Student: Which surface of the target does this minibinder cover? The target is a single-stranded DNA-binding protein from Chloroflexota, possibly just one domain of it.

Target sequence: MLEVQLIGNLGQDPEARYTAEGALVVSFPVAATRRWTDRDGQKHEETTWVDVTTWGGLAEVCHQHLTKGRQVFVRGRPEVRAFTRKNGELGAALRVTAEEVIFLGGKPGEKGVQAEAAGEAAPTSADDIPF

Starting binder: GKYFFNENGGMSNEMFEIAFKVLMKFRKVMDEPDPAERLAKILADQGLLDLTDDQLDDVFDMMYGFGVDMSDAFWARVKARLRARQ

A model of the two together, with the target as the first chain:
């Protein structure tokens, strides 16, 4: 078994597509950002972009409820493609087939907030209400 | 690191987000008759007509890395179609 876990923010709204067999696939980019301060006090930031793919019922829920900027936890199976870039340098891309997605930091009106909103069924902040 | 999941393969975070949107739009449609023309149109619609050849290569490398398995001839044809729109 090979599995990864990541926390990050959606870089785009999820997009739905269908396989030739008619199965729903929903994908979205997640930016996982690492920040640290070195011994000299210099601040550093590194972003890892991950192509997250979801299937079936998870895909439906993600497509209905996730939008650009939303923070998520993702657990799933990784796949790395290594290749030679057109400039001759090495490239690599990380894709994750999600087994679990948890919607973090969301407000009422989102499915992932159900456990978070057990006592808070209504919208609670202006950030979640356009006006 | 200069890998796409680290440091965006040399693209800014903003540019990577736009390039990823291009990828997502391109792979969404199965039945288009001319995929090189379709990708050129998507690039134009996202405001990317004026990318340099090196910048376009970064976008195409990203798309290849995330599973768009197309030939070098395909990528060259996309460039030609995009340049014809300028």
């Amino acid at each position: 078994m090979l599995e990864v876990q990541l926390i990050g923010n959606l870089g785009q709204d999820p997009e739905a597509r269908y396989t030739a067999e008619g199965a729903l696939v929903v994908s979205f980019p997640v930016a996982a950002t690492r920040r640290w301060t070195d011994r000299d006090g210099q601040k550093h930031e590194e972003t890892t972009w991950v192509d997250v793919t979801t299937w079936g019922g998870l895909a439906e829920v993600c497509h209905q409820h996730l939008t650009k900027g939303r923070q998520v936890f993702v657990r799933g199976r990784p796949e790395v493609r290594a290749f030679t870039r057109k400039n001759g340098e090495l490239g690599a891309a990380l894709r994750v087939t999600a087994e679990e997605v948890i919607f973090l930091g969301g407000k009422p009106g989102e499915k992932g907030v159900q456990a978070e909103a057990a006592g808070e069924a209504a919208p609670t902040s202006a950030d979640d209400i356009p006006f | 690191g200069k890998y796409f999941f680290n440091e965006n393969g040399g693209m800014s975070n903003e540019m990577f987000e736009i390039a990823f949107k291009v990828l997502m739009k391109f792979r969404k449609v199965m039945d288009e008759p001319d995929p090189a023309e379709r990708l050129a149109k998507i690039l134009a619609d996202q405001g990317l007509l004026d990318l340099t050849d090196d910048q376009l290569d970064d976008v195409f490398d990203m798309m290849y890395g995330f599973g768009v398995d197309m030939s070098d001839a395909f990528w060259a044809r996309v460039k030609a179609r995009l340049r014809a729109r300028q």

Tutor: It covers mostly β-strands and a few adjoining loops. The binder's helix 1 lies across the target's Q12, P29 and W49, helix 3 meets R81, F83, R85 and K86, and the N-terminal loop runs beside T48 and A92. All structures and effects on binding here are a model's predictions, not measurements.

Student: The first step is M24->L, in the binder's helix 1. What happens?

Tutor: Computed binding goes up. Methionine lay against the target's Q12, P14, E15 and P29, while leucine keeps Q12 and E15 and reaches S27. A shorter, less flexible hydrophobic side chain may settle more readily on this patch. L24 is carried forward in the best design so far.

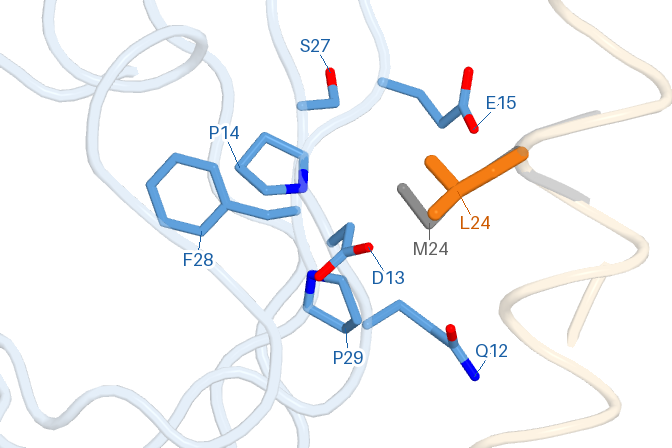
M24->L near target residues Q12, E15, S27 and P29, with the old side chain in gray, the new one in orange and the target's residues in blue. These views use one predicted model apiece and draw its polar contacts as dashes; the text follows the consensus of the predictions, so the two can differ.

Student: What about D57->T, in helix 3?

Tutor: It is predicted to be tolerated, with no real gain. Threonine rests against the target's K86 as aspartate did, so this contact does not seem to need a negative charge. The best design so far keeps D57.

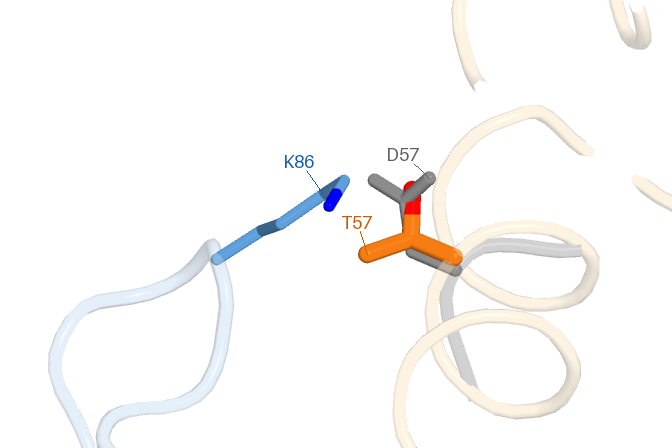
D57->T beside the target's K86.

Student: And D61->Y, a turn further along?

Tutor: The modelled interaction gets much weaker. Aspartate touched the target's F83, R85 and K86, with a salt bridge to R85 and a hydrogen bond to the K86 backbone. Tyrosine keeps that hydrogen bond but cannot form the salt bridge, and the binder shifts on the target. Losing the charge in such a basic neighbourhood is a likely cause.

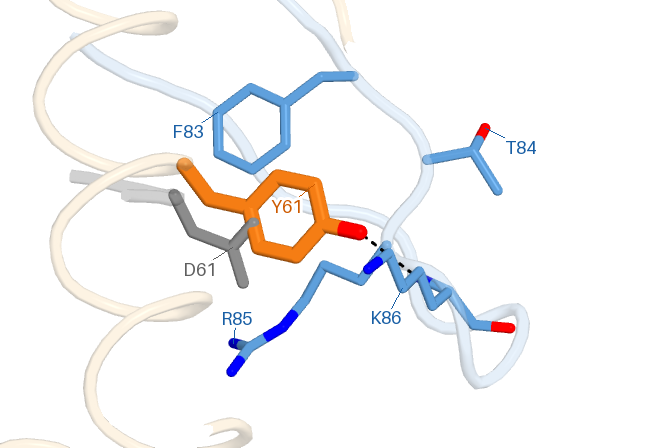
D61->Y with the target's F83, R85 and K86.

Student: How does Y64->E, in the same helix, compare?

Tutor: Computed binding stays about level. Tyrosine leaned on the target's R81 and F83 and hydrogen-bonded to R81. Glutamate gives these up and pairs with K86 instead. The new salt bridge may offset what the ring provided, and Y64 stays.

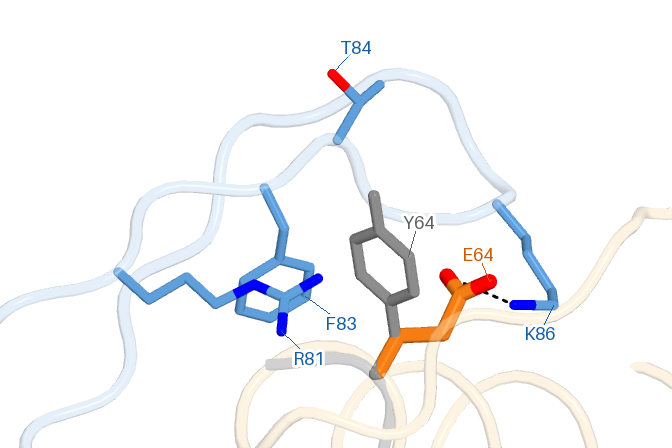
Y64->E among the target's R81, F83 and K86.

Student: What does F66->V do, also in helix 3?

Tutor: It is predicted to diminish binding. Phenylalanine sat against the target's D51 and A93, whereas valine touches D51 and R95 and loses A93. A small branched side chain probably cannot cover the strands as the flat ring does.

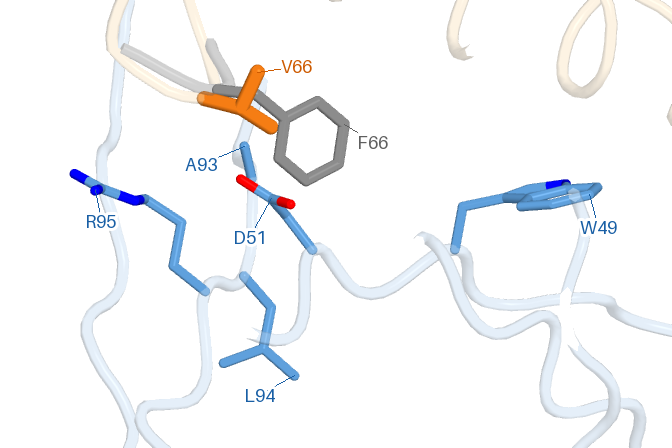
F66->V facing the target's D51, A93 and R95.

Student: Back in helix 1, how does L24->P fare?

Tutor: It is inferior by the score. Of leucine's partners on the target, Q12, E15 and S27, proline retains only E15. Proline also lacks the backbone NH that a helix uses for hydrogen bonding, so it may distort helix 1 as well as shorten the reach. Leucine remains.

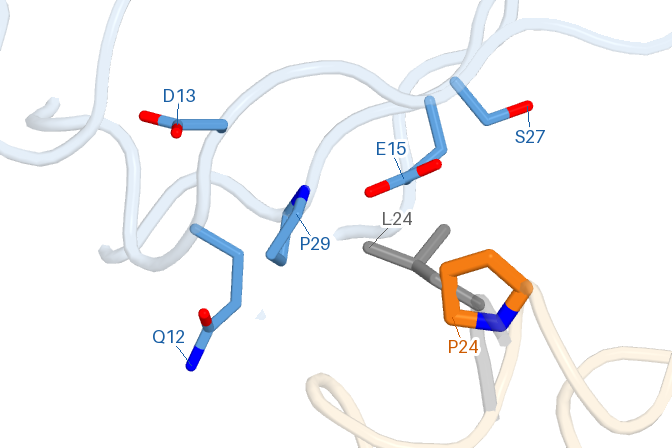
L24->P near the target's Q12, E15 and S27.

Student: And F20->L, in that helix too?

Tutor: That is predicted to be severely damaging. Phenylalanine lay on the target's P29 and D51, but with leucine the model cannot place the binder reliably, so there are no new contacts to interpret. Aromatic rings stack well on proline, and I infer that this one helps anchor the helix.

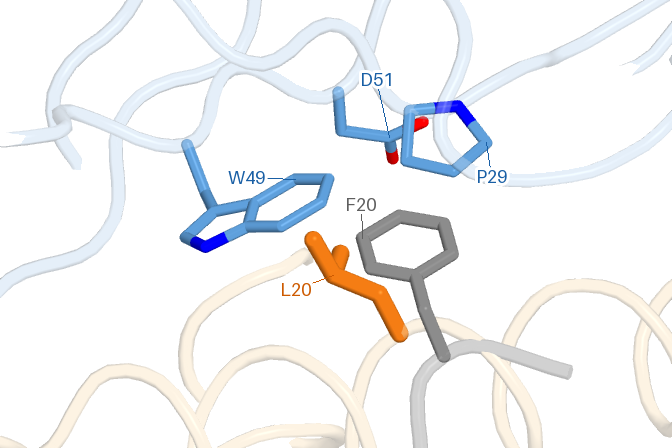
F20->L with the target's P29, W49 and D51.

Student: What comes of N13->P, near the start of helix 1?

Tutor: The modelled interaction is essentially unchanged. Asparagine touched and hydrogen-bonded to the target's T47 and W49, while proline makes no lasting contact. Those bonds may be worth little more than bonds to water, and a helix accepts proline most easily in its first turn. The change is not kept.

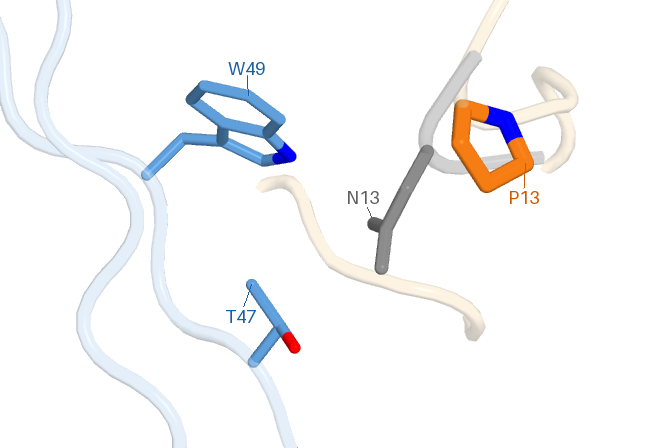
N13->P next to the target's T47 and W49.

Student: How about G65->Y, in helix 3?

Tutor: Computed binding goes down sharply. Glycine only grazed the target's R81, F83 and A93, and the tyrosine variant has no dependable binding position. Presumably the helix passes so close to the target that a large ring has no room. A residue with little contact can still matter by being small.

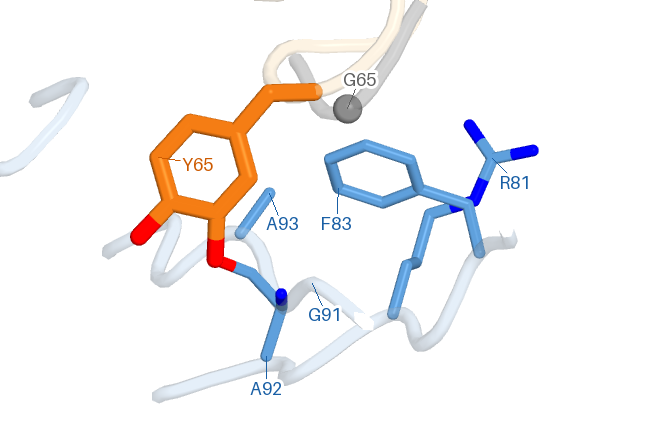
G65->Y amid the target's R81, F83 and A93.

Student: What about G9->Q, in the N-terminal loop?

Tutor: This one is predicted to be tolerated, without an advantage. Glycine hydrogen-bonded to the target's R85 through its backbone, and glutamine does the same. A backbone bond can survive a new side chain if there is space for it. G9 stays.

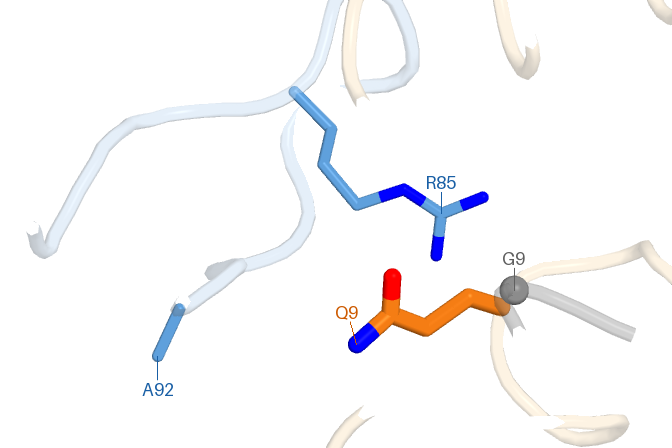
G9->Q near the target's R85 and A92.

Student: What is the result of F66->M?

Tutor: It is far inferior by the score, a larger drop than with valine. Methionine touches the target's D51 and A93 just as phenylalanine did, so the contacts do not explain it. Taken together, the two replacements suggest that the rigid aromatic shape matters beyond being hydrophobic.

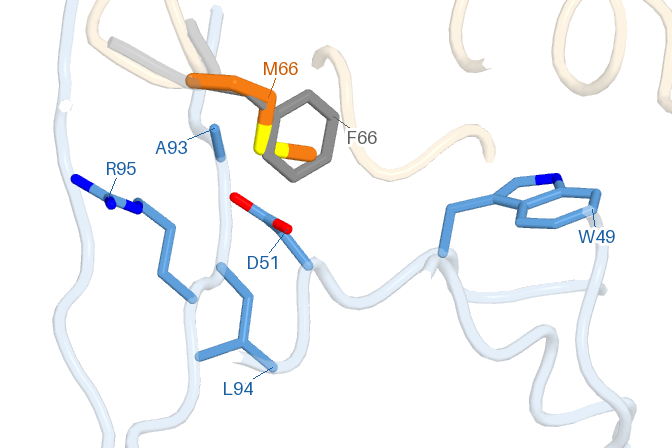
F66->M facing the target's D51, A93 and R95.

Student: And K28->W, late in helix 1?

Tutor: The modelled interaction gets weaker. Lysine formed a salt bridge with the target's E15, and tryptophan trades it for contact with R17. A ring can lie favourably against arginine, but here that apparently fails to repay the lost charge pair.

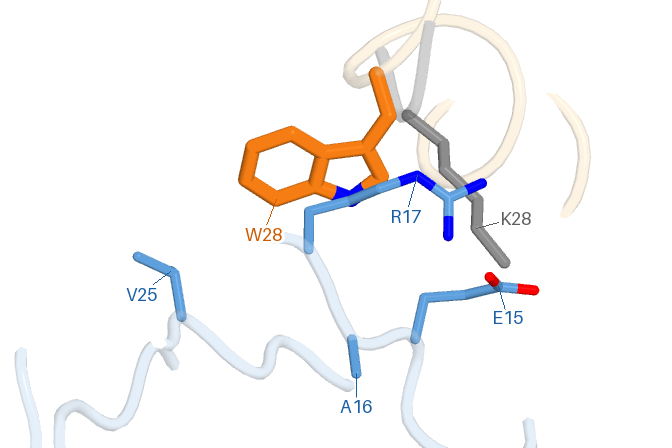
K28->W beside the target's E15 and R17.

Student: How does F20->V turn out?

Tutor: It is predicted to diminish binding greatly. As with leucine, no trustworthy arrangement of the complex emerges to compare with phenylalanine's hold on the target's P29 and D51. Both smaller aliphatic residues fare badly, which supports a need for the ring's broad surface.

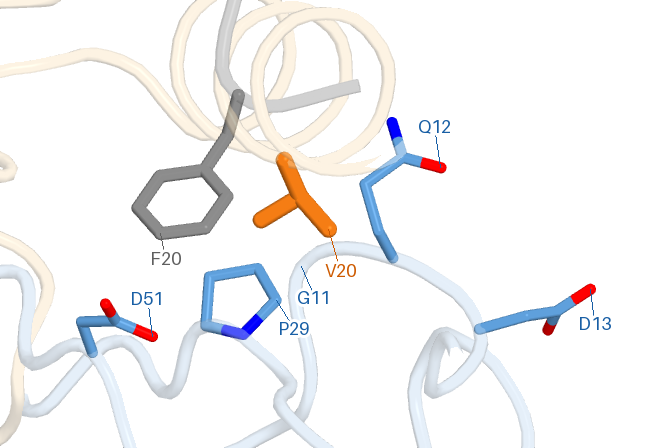
F20->V, with the variant laid onto the earlier design's pose, near the target's Q12, P29 and D51.

Student: What does E17->M do, in helix 1?

Tutor: It is predicted to boost binding. Glutamate lay against the target's W49, formed a salt bridge with K68 and hydrogen-bonded to Q12 through the backbone. Methionine loses the salt bridge, keeps the rest and adds contact with G11. A flexible nonpolar chain fitting between G11 and W49 seems worth more than the charge pair. M17 joins L24 in the best design so far.

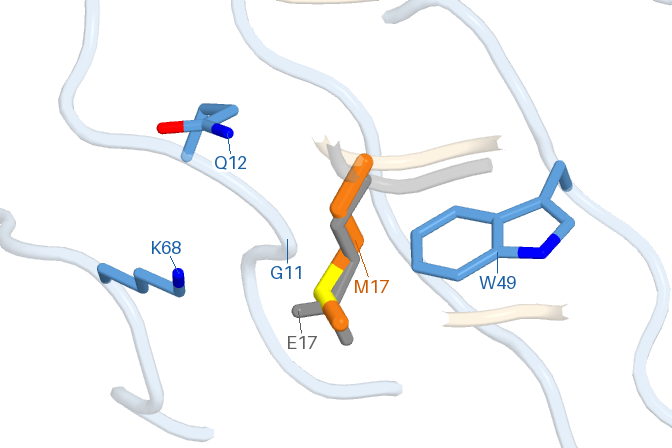
E17->M with the target's G11, Q12, W49 and K68.

Student: And M17->F, at the same position?

Tutor: Computed binding goes down steeply. Phenylalanine keeps the backbone bond to the target's Q12 and still touches W49, but it loses G11, and the binder's N13 comes away from W49. The stiff ring probably fits poorly where the slimmer chains of methionine and glutamate could bend. M17 stays.

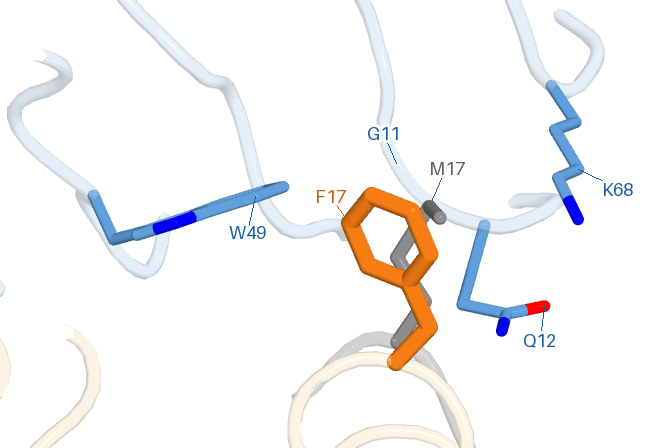
M17->F among the target's G11, Q12 and W49.

Student: What happens with D61->N, in helix 3?

Tutor: It is predicted to be very damaging. Asparagine retains contact with the target's F83 but loses both the R85 salt bridge and the bond to the K86 backbone. The binder's G9 also lets go of R85. Asparagine is nearly the same size as aspartate, so this result, alongside the tyrosine one, points to the negative charge as the key feature.

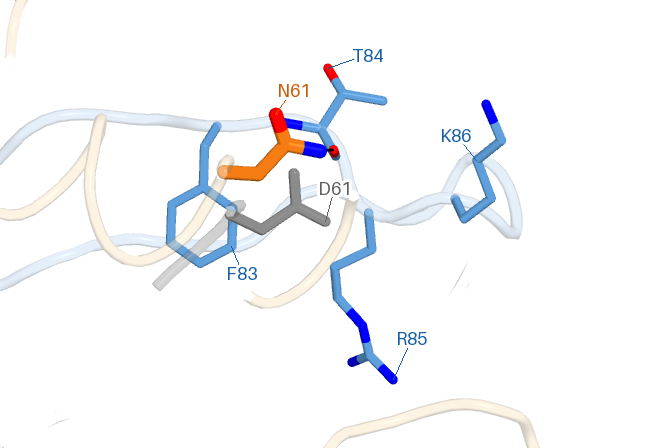
D61->N with the target's F83, R85 and K86.

Student: Which design comes out best overall?

Tutor: The one carrying M24->L + E17->M. It is far superior to the start by the score, and its interface is predicted with confidence.

Final binder: GKYFFNENGGMSNEMFMIAFKVLLKFRKVMDEPDPAERLAKILADQGLLDLTDDQLDDVFDMMYGFGVDMSDAFWARVKARLRARQ

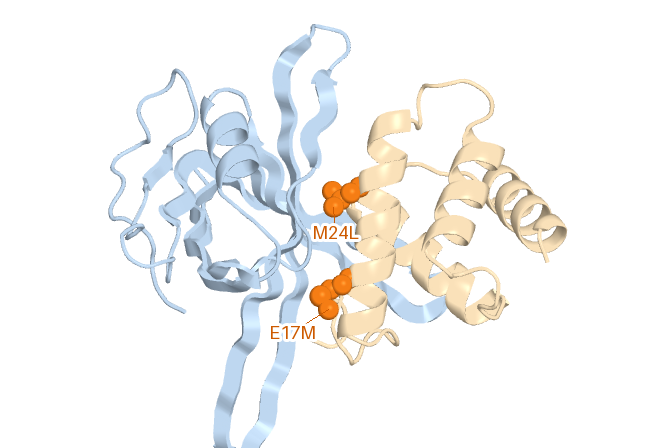
The whole final complex, with the target in pale blue, the binder in pale orange and the changed side chains, M17 and L24, as orange spheres.

Student: So what does this target want from a binder?

Tutor: The predictions favor phenylalanine at binder positions 20 and 66, lying on the target's P29, D51 and A93. They favor aspartate at 61, paired with the target's R85 and the K86 backbone, and lysine at 28, opposite E15. Along helix 1 they prefer well-fitting nonpolar chains: methionine at 17 against the target's G11 and W49, and leucine at 24 against E15 and S27.

Binder positions 9, 13, 57 and 64 look more permissive, though each saw only one replacement. The predictions argue against swapping the rings at 20 or 66 for aliphatic chains, removing the charge at 61, or putting proline at 24. They also disfavor bulky aromatics at 17, 28 and 65, where the glycine seems to leave room for helix 3 to lie close to the target.